Nanobody designs against a cyanobacterial addiction module antidote protein

A tyrosine on one of the target's helices sits in the middle of the binding site, with hydrophobic side chains around it and several acidic ones farther out. The target is an addiction module antidote protein from Cyanophyceae, possibly a single domain of it, and the binder is a 122-residue nanobody. Nothing here is measured in a lab: structures and outcomes alike are computed.

Target sequence: MSKKLRNHDEVVFEQLLNPEMAKAYLDVALEEYEQDGDLGFFLEALRNVVEARSGMTSLAEKTGLNRQNLYRVLSPEGNPELRTISLILHHLGYRLSVQPIQS

Starting nanobody: QVQLVESGGGLVQAGASLRLSCAASGSFYDIKLGIVGWYRQAPGKQRELVAAILYRSDNTNYADSVKGRFTISRDRAKNMVYLQMNSLKPEDTAVYYCNFLPSSKKGSGGSWGQGTQVTVSS

Co-folded model of the target and the binder:
């Protein structure tokens, strides 16, 4: 019986189970998006947090969103509606907020 | 893919210090969202987290067993991540690896290198 080597990658993704690390990770992705406009970069970060926690199947079940559509909208080429982003963030225990721009 | 190389291990007495280094074949900056971590594996045990740092920020995470003794840091100019290990104990004996959480999960997960052996004698 051959052993799949990909399973030890789970310990690396467990970093996103740490709430402070996951928040910081998403904050960095949003700061990068604000600077260069690369939405796909933020979408990938959001997907990584979902995959580390409950996975896309559980997200779809909990939110009532189509699983296949979630994969598409969270791809680098995705363009999810704000409502979709809000639902995903709430699933993760976050919410949208507005911050003043600091100079 | 980015390849990571560990160095700095050795045989030391309990209470001693070591500094491990993690070098990347590409730039950690180019990964954009790299969480770089030190992991260890003792014989017969599963690989476990030791310390991690979000490369583009100051956010760190430590295993409870090493808090206060180990410090993870980065040097952006040299493209390096370090693990300073103080007050070493025999239970810290393991092969130490660095690895990173990639920006994309599909086909881009980091591969484990050969690691660097740390042996702490009592």
């Amino acid at each position: 019986m051959s052993k799949k080597l990909r399973n030890h990658d789970e310990v690396v993704f467990e970093q996103l189970l740490n709430p402070e690390m996951a928040k910081a990770y998403l904050d960095v992705a949003l700061e990068e998006y604000e600077q260069d406009g690369d939405l796909g970069f933020f979408l990938e970060a959001l997907r990584n947090v979902v995959e580390a926690r409950s996975g896309m199947t559980s997200l779809a079940e909990k939110t009532g969103l189509n699983r296949q559509n979630l994969y598409r909208v969270l791809s680098p080429e995705g363009n999810p509606e704000l409502r979709t982003i809000s639902l995903i963030l709430h699933h993760l225990g976050y919410r949208l907020s507005v911050q003043p721009i600091q100079s | 893919q980015v390849q990571l190389v560990e160095s700095g291990g050795g045989l030391v007495q309990a209470g001693a210090s070591l500094r491990l280094s993690c070098a990347a074949s590409g730039s950690f900056y180019d990964i954009k969202l790299g969480i770089v971590g030190w992991y260890r594996q003792a014989p017969g045990k599963q690989r476990e987290l030791v310390a991690a740092i979000l490369y583009r920020s100051d956010n760190t995470n430590y295993a409870d067993s090493v808090k206060g003794r180990f410090t993870i840091s980065r040097d952006r100019a040299k493209n390096m991540v370090y693990l300073q290990m103080n007050s070493l104990k025999p239970e810290d004996t393991a092969v130490y690896y660095c690895n990173f959480l990639p920006s994309s999960k599909k086909g881009s997960g980091g591969s484990w290198g050969q690691g660097t052996q740390v042996t702490v004698s009592s």

Numbering runs sequentially along each chain and follows no antibody scheme. In the starting model, the binder's CDR1 residues L33 and I35, CDR2 residue L54 and CDR3 residue L101 surround that tyrosine, target Y25. Binder R56 forms a salt bridge with target E32, and framework residues Y39 and W112 lie against target V11 and V12. Every swap is in the binder, and each design is built on and compared with the best so far, called the parent sequence.

Design 1. S103Q, in CDR3, is predicted to be tolerated, with no real change. The serine only grazes target Y25, F41 and N48, whereas the longer glutamine rests on F41. Binder L33 loses its own contact with F41, so gain and loss may cancel. The starting nanobody remains the parent sequence.

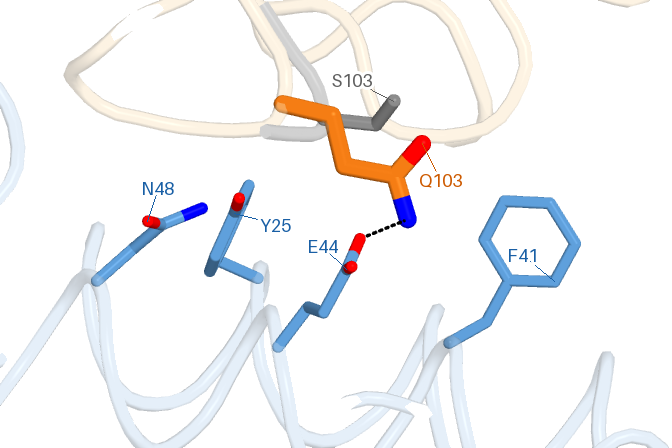
S103Q is shown with target Y25, F41, E44 and N48, with the old side chain in gray, the new one in orange and target residues in blue. Here and below, any dashes link polar atoms that lie close in one sampled model; the discussion ignores those that don't recur across predictions.

Design 2. The CDR1 swap I31Y is predicted to make little difference. Neither isoleucine nor tyrosine keeps a steady contact with the target, so the ring appears to add no useful surface. Neighboring binder K32 comes to rest against target E32, but the swap is not kept.

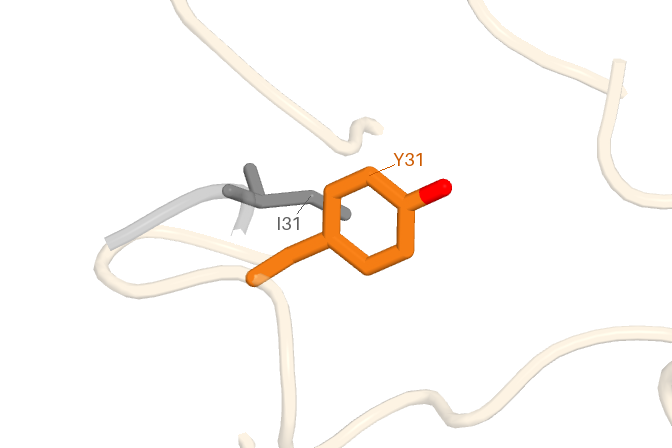
I31Y is shown with no target residue near enough to draw.

Design 3. Together, K32W/L101Y/P102M are predicted to be tolerated, leaving the parent sequence in place. In CDR1, tryptophan lies against target E32 and F41, where lysine only brushes V28 and F41. In CDR3, L101 contacts target V12, F13, L16 and Y25, while the tyrosine meets just H8 and V12. Position 102 loses its backbone hydrogen bond to target N48, and binder S103 gains a hydrogen bond to target E44. The new contacts may offset the lost ones.

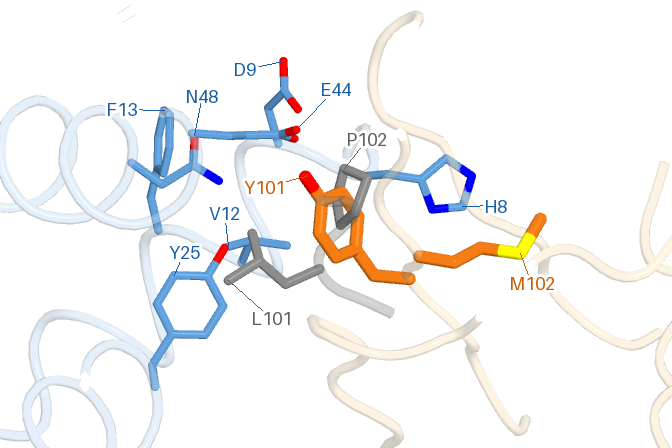
L101Y and P102M appear with target residues including H8, V12, F13, Y25 and N48.

Design 4. N59L, in CDR2, is predicted to be advantageous. The asparagine sits against target A24, and the leucine lies on E20 and M21 instead. A nonpolar side chain plausibly suits the methionine and the hydrocarbon stem of the glutamate, enough to outweigh the lost hydrogen bond between binder N61 and target N18. N59L enters the parent sequence.

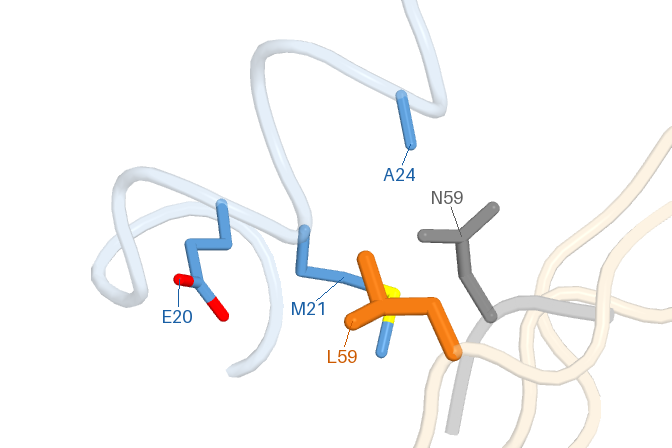
N59L is shown with target E20, M21 and A24.

Design 5. For S104K in CDR3, the prediction is that the swap is tolerated but brings no gain. Serine skims target F41 and E44, and lysine makes no lasting contact, so its charge finds no steady acidic partner. Binder W112 gains a hydrogen bond to target H8, while the backbone of binder P102 loses one to target Y25. The serine stays.

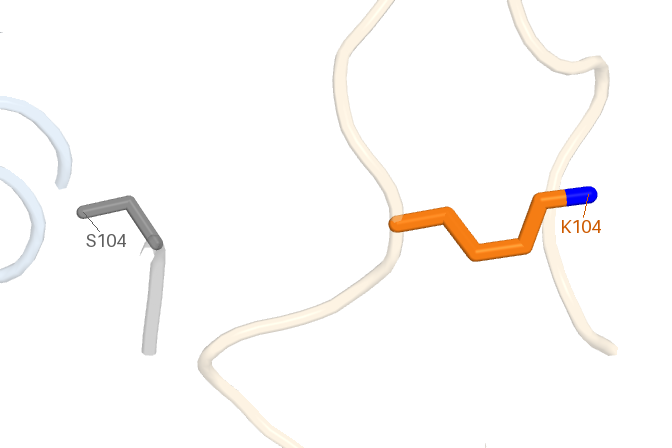
S104K is shown with the old binder laid onto the new pose and no target residue within drawing range.

Design 6. S103E is predicted to be severely damaging and is dropped. The serine makes only a glancing contact with target F41, and with glutamate the complex can no longer be modelled reliably. Glutamine, similar in size, is tolerated in design 1, which points to charge as the likely problem. Target F41 has acidic neighbors in D38 and E44.

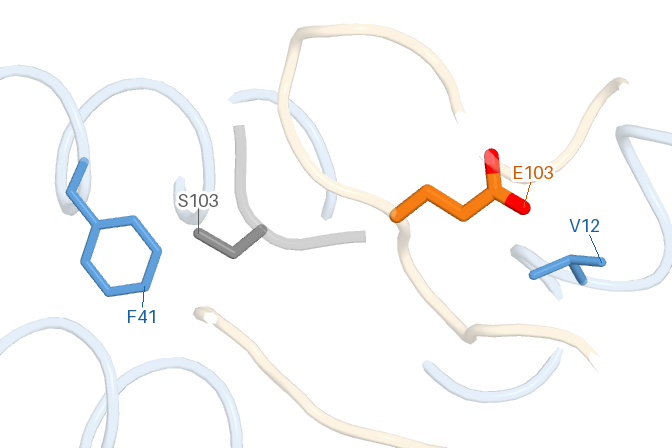
S103E is laid onto the earlier design's pose, with target V12 and F41.

Design 7. The combination N61G/L101T/S104R is predicted to be highly damaging. In the parent sequence, CDR2 residue N61 hydrogen-bonds to target Q15, L101 fits against target V12, F13, L16 and Y25, and S104 hardly reaches the target. The variant has no dependable pose. Removing a polar contact while shrinking a hydrophobic anchor could explain this, but no single swap can be blamed, and none is kept.

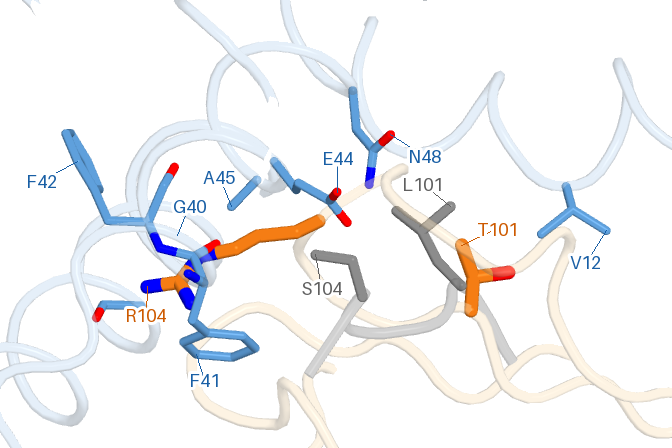
L101T and S104R are laid onto the earlier design's pose, with target residues including V12, F41, E44 and N48.

Design 8. N99R, at the base of CDR3, is predicted to be very damaging. The asparagine lies against target V12, and the arginine variant yields no trustworthy arrangement of the two proteins. A long, charged side chain probably fits poorly in a spot occupied by a compact, neutral one. The parent sequence keeps N99.

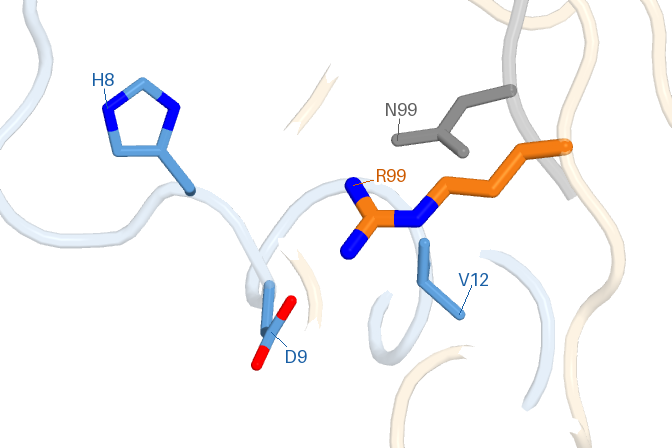
N99R is shown with target H8, D9 and V12.

Design 9. With L54M/L101Y/S104G, the predicted effect is damaging, though not drastically. Methionine keeps the leucine's contacts with target A24, Y25 and V28, and glycine adds a backbone hydrogen bond to target N48. Y101 retains target V12 and F13 but gives up L16 and Y25, and binder Y39 leaves target V12. Lost packing may outweigh the gains, which include hydrogen bonds from binder N99 to target H8 and binder S103 to target Y25. Since L101Y is also part of the tolerated design 3, it cannot simply take the blame. All three swaps are discarded.

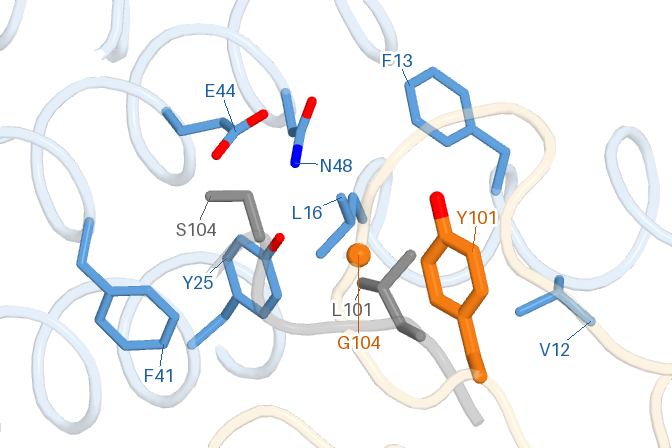
L101Y and S104G appear with target residues including V12, F13, L16, Y25 and N48.

Design 10. The pair S57T/S103Q is predicted to be advantageous. In CDR2, S57 has no steady contact, and threonine just reaches target V28. Position 103 goes from brushing target F41 to resting on Y25, which may tighten the center of the interface. S103Q alone changes little in design 1, so the benefit could come from T57, from the pairing, or from having L59 present. Both swaps are carried forward.

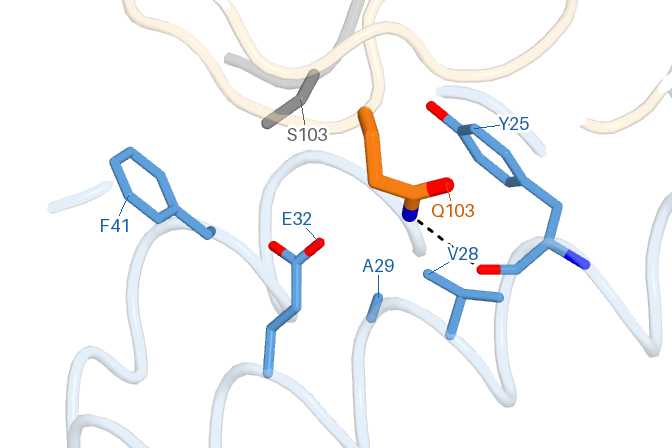
S103Q is shown with target Y25, V28, A29, E32 and F41.

Design 11. S108T, in CDR3, is predicted to be tolerated and essentially neutral. Neither serine nor threonine holds a contact with the target in this pose, so the extra methyl group seems to have nothing to lean on. The parent sequence is unchanged.

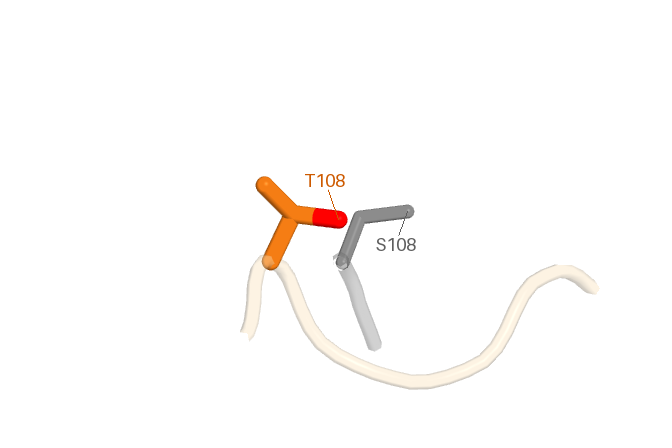
S108T is shown with no target residue close enough to include.

Design 12. G37H/A52F/N99P is predicted to be severely damaging, and the set is rejected. Beforehand, binder G37 has no steady contact, A52 sits against target Q15 and N99 against target V12. Afterwards, no convincing pose emerges. Two large rings replacing tiny residues could crowd this face, and proline could distort the strand leading into CDR3, but these effects cannot be separated.

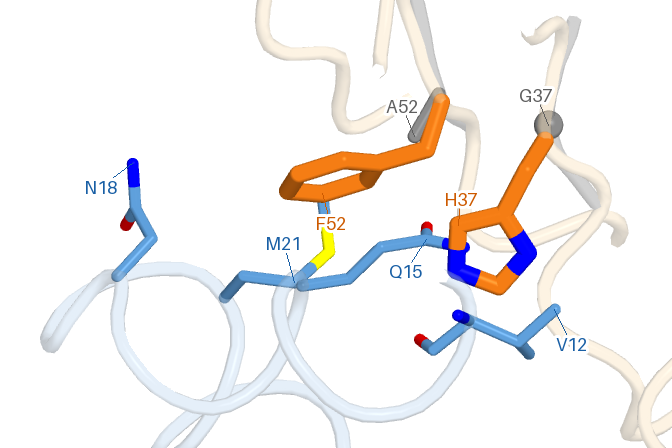
A52F and G37H are laid onto the earlier design's pose, with target V12, Q15, N18 and M21.

Design 13. Combining I35T/N61S is predicted to be strongly damaging. Isoleucine nestles against target Q15, M21 and Y25, whereas threonine offers only a hydrogen bond to Q15. Position 61 grazes target N18 and M21 both before and after. The likelier cause is the loss of nonpolar packing at 35, although that swap is not tested alone. Neither is retained.

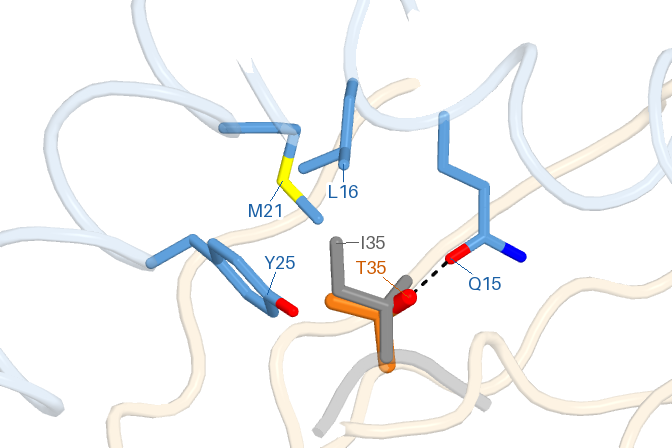
I35T is shown with target Q15, L16, M21 and Y25.

Design 14. For I35V/P102A/G110Q, the predicted result is advantageous, and the pose shifts. Valine preserves the contacts with target Q15, M21 and Y25, while A102 gives up the proline's backbone hydrogen bond to Y25. In CDR3, G110 has no steady contact, but glutamine lies along target V11 and V12 and hydrogen-bonds to the V12 backbone. Binder K32 gains target F41, and L33 gains Y25 and A29, while binder Y39, L59 and L101 lose target V11, M21 and V12, respectively. Q110 is a plausible contributor, but the credit belongs to the set, which joins the parent sequence.

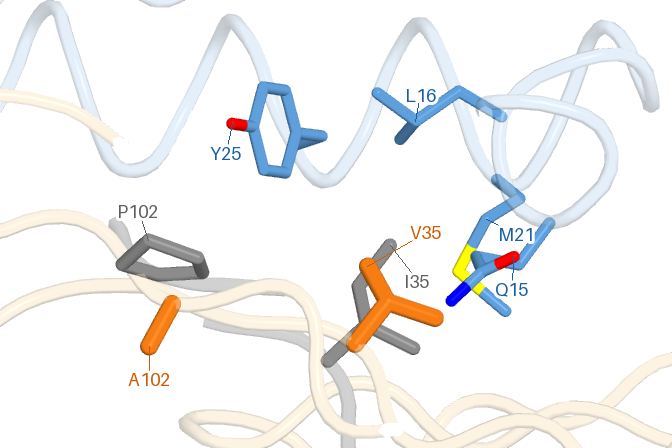
I35V and P102A appear with target Q15, L16, M21 and Y25.

Design 15. V35I/R56Q/Q103T is predicted to be very damaging, and the pose moves again. Isoleucine touches the same target residues as valine. Q56 stays on target V28 but loses the arginine's salt bridges to E31 and E32. In the parent sequence, Q103 hydrogen-bonds to target Y25 and the F41 backbone and lies against F41, E44 and A45. The shorter threonine keeps only the Y25 bond and the F41 packing. Binder R47 also loses a salt bridge to target E14. Reduced charge pairing and reach could both matter, and none of the swaps is kept.

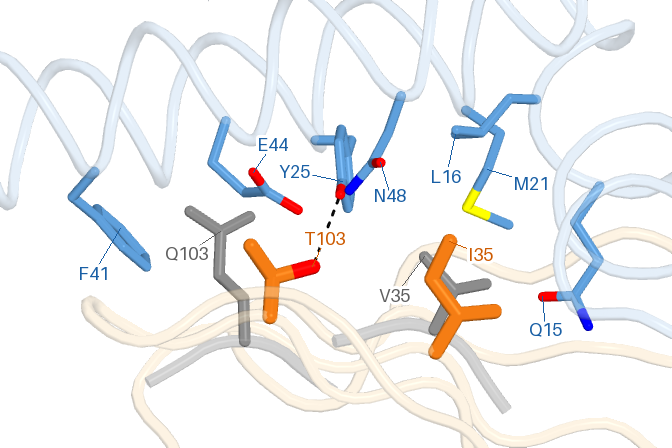
Q103T and V35I are shown with target residues including Q15, M21, Y25, F41 and E44.

Design 16. On the current parent sequence, S108T is predicted to be advantageous. S108 now hydrogen-bonds to target N48 and, through its backbone, to E44. Threonine keeps both bonds, adds another to E44 and packs against N48. Binder Q103 also gains a bond to N48, and binder L59 and L101 pick up target M21 and Q15, though the R47 salt bridge is lost. The contrast with design 11 suggests that the swap helps only once the loop lies against the target. T108 is carried forward.

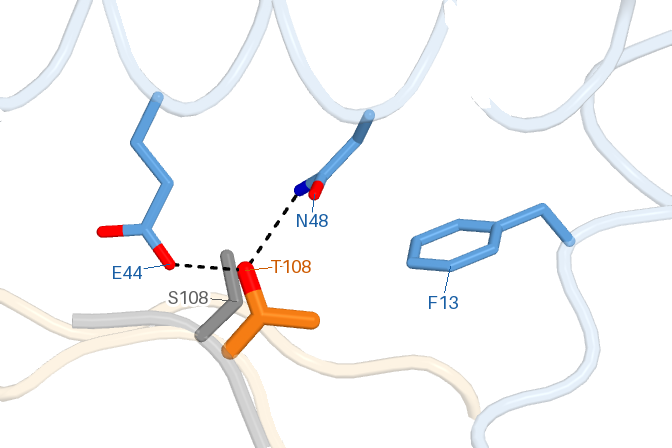
S108T is shown with target F13, E44 and N48.

Design 17. The two swaps N61A/L101W are predicted to be highly damaging. N61 rests on target N18, which alanine scarcely reaches. Leucine contacts target F13, Q15 and L16, while tryptophan spreads across V12, L16, Y25 and N48. Binder V35 loses its backbone hydrogen bond to target Q15 and its contact with Y25, and binder T108 loses its backbone bond to target E44. The large ring may disturb its neighbors, though N61A could also contribute. Both are dropped.

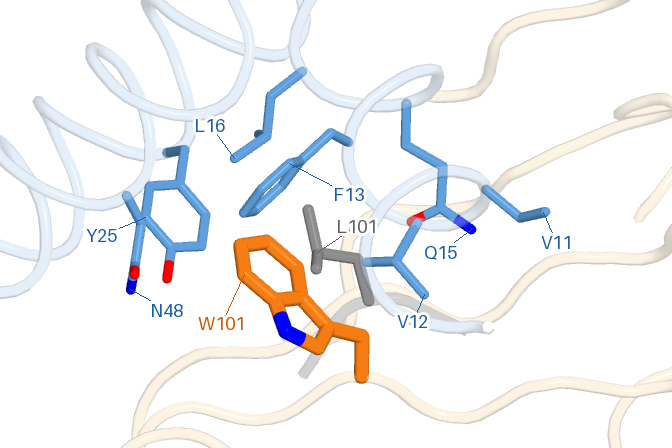
L101W appears with target residues including V12, F13, Q15, L16, Y25 and N48.

Design 18. N99I is predicted to be strongly damaging and is not kept. Asparagine now hydrogen-bonds to target Q15, which isoleucine cannot do, and the new side chain lies against target V12 instead. Binder V35 loses its bond to Q15 too, while binder Y39 and L49 lose target V12 and E14. Taken with design 8, this suggests that position 99 needs a side chain that is both small and polar.

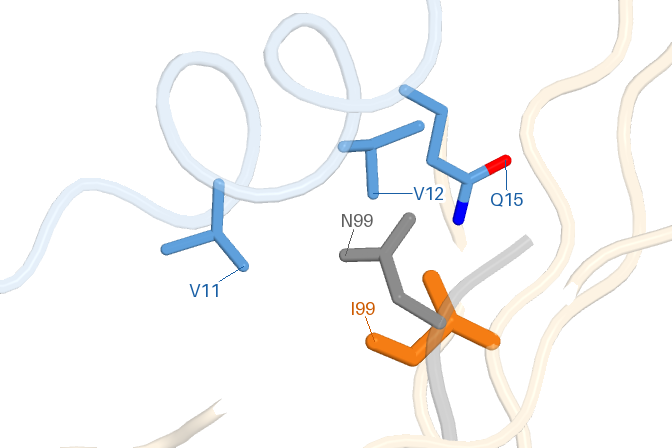
N99I is shown with target V11, V12 and Q15.

The best design overall is design 16, which carries I35V/S57T/N59L/P102A/S103Q/S108T/G110Q. It is predicted to be far better than the starting nanobody, and its interface is modelled with confidence.

Final nanobody: QVQLVESGGGLVQAGASLRLSCAASGSFYDIKLGVVGWYRQAPGKQRELVAAILYRTDLTNYADSVKGRFTISRDRAKNMVYLQMNSLKPEDTAVYYCNFLAQSKKGTGQSWGQGTQVTVSS

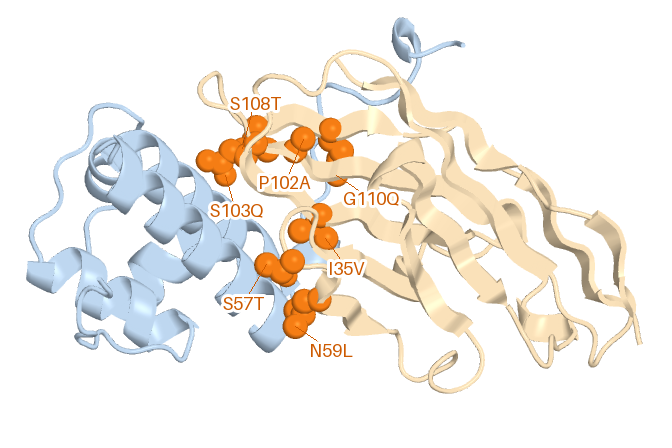
The final complex has the target in pale blue, the binder in pale orange and the side chains that differ from the start as orange spheres.

The predictions favor a binder that covers target M21, Y25, V28 and F41 with medium-sized nonpolar side chains: leucine at 33, 54 and 59, and valine or isoleucine at 35. Leucine at 101 extends that cover to target F13 and L16. Within this patch, target Q15 appears to want polar partners, supplied by binder N99, Y39 and the V35 backbone.

Around the patch, the predictions favor neutral hydrogen-bonding residues in CDR3: glutamine at 103 for target Y25, F41 and N48, threonine at 108 for E44 and N48, and glutamine at 110 for the V12 backbone. The acidic rim is met by positive charges, with binder R56 pairing with target E32 and binder K105 with D36 and D38, although neither is tested alone.

The clearest things to avoid are glutamate at 103 and arginine or isoleucine at 99. Threonine at 35, replacements for N61 or L101, loss of R56 and bulky rings at 37 and 52 also call for caution, but that evidence comes only from combined swaps. Extra bulk at 31 or positive charge at 104 brings no predicted gain in the poses tested, and such neutral swaps may deserve another look whenever the pose shifts.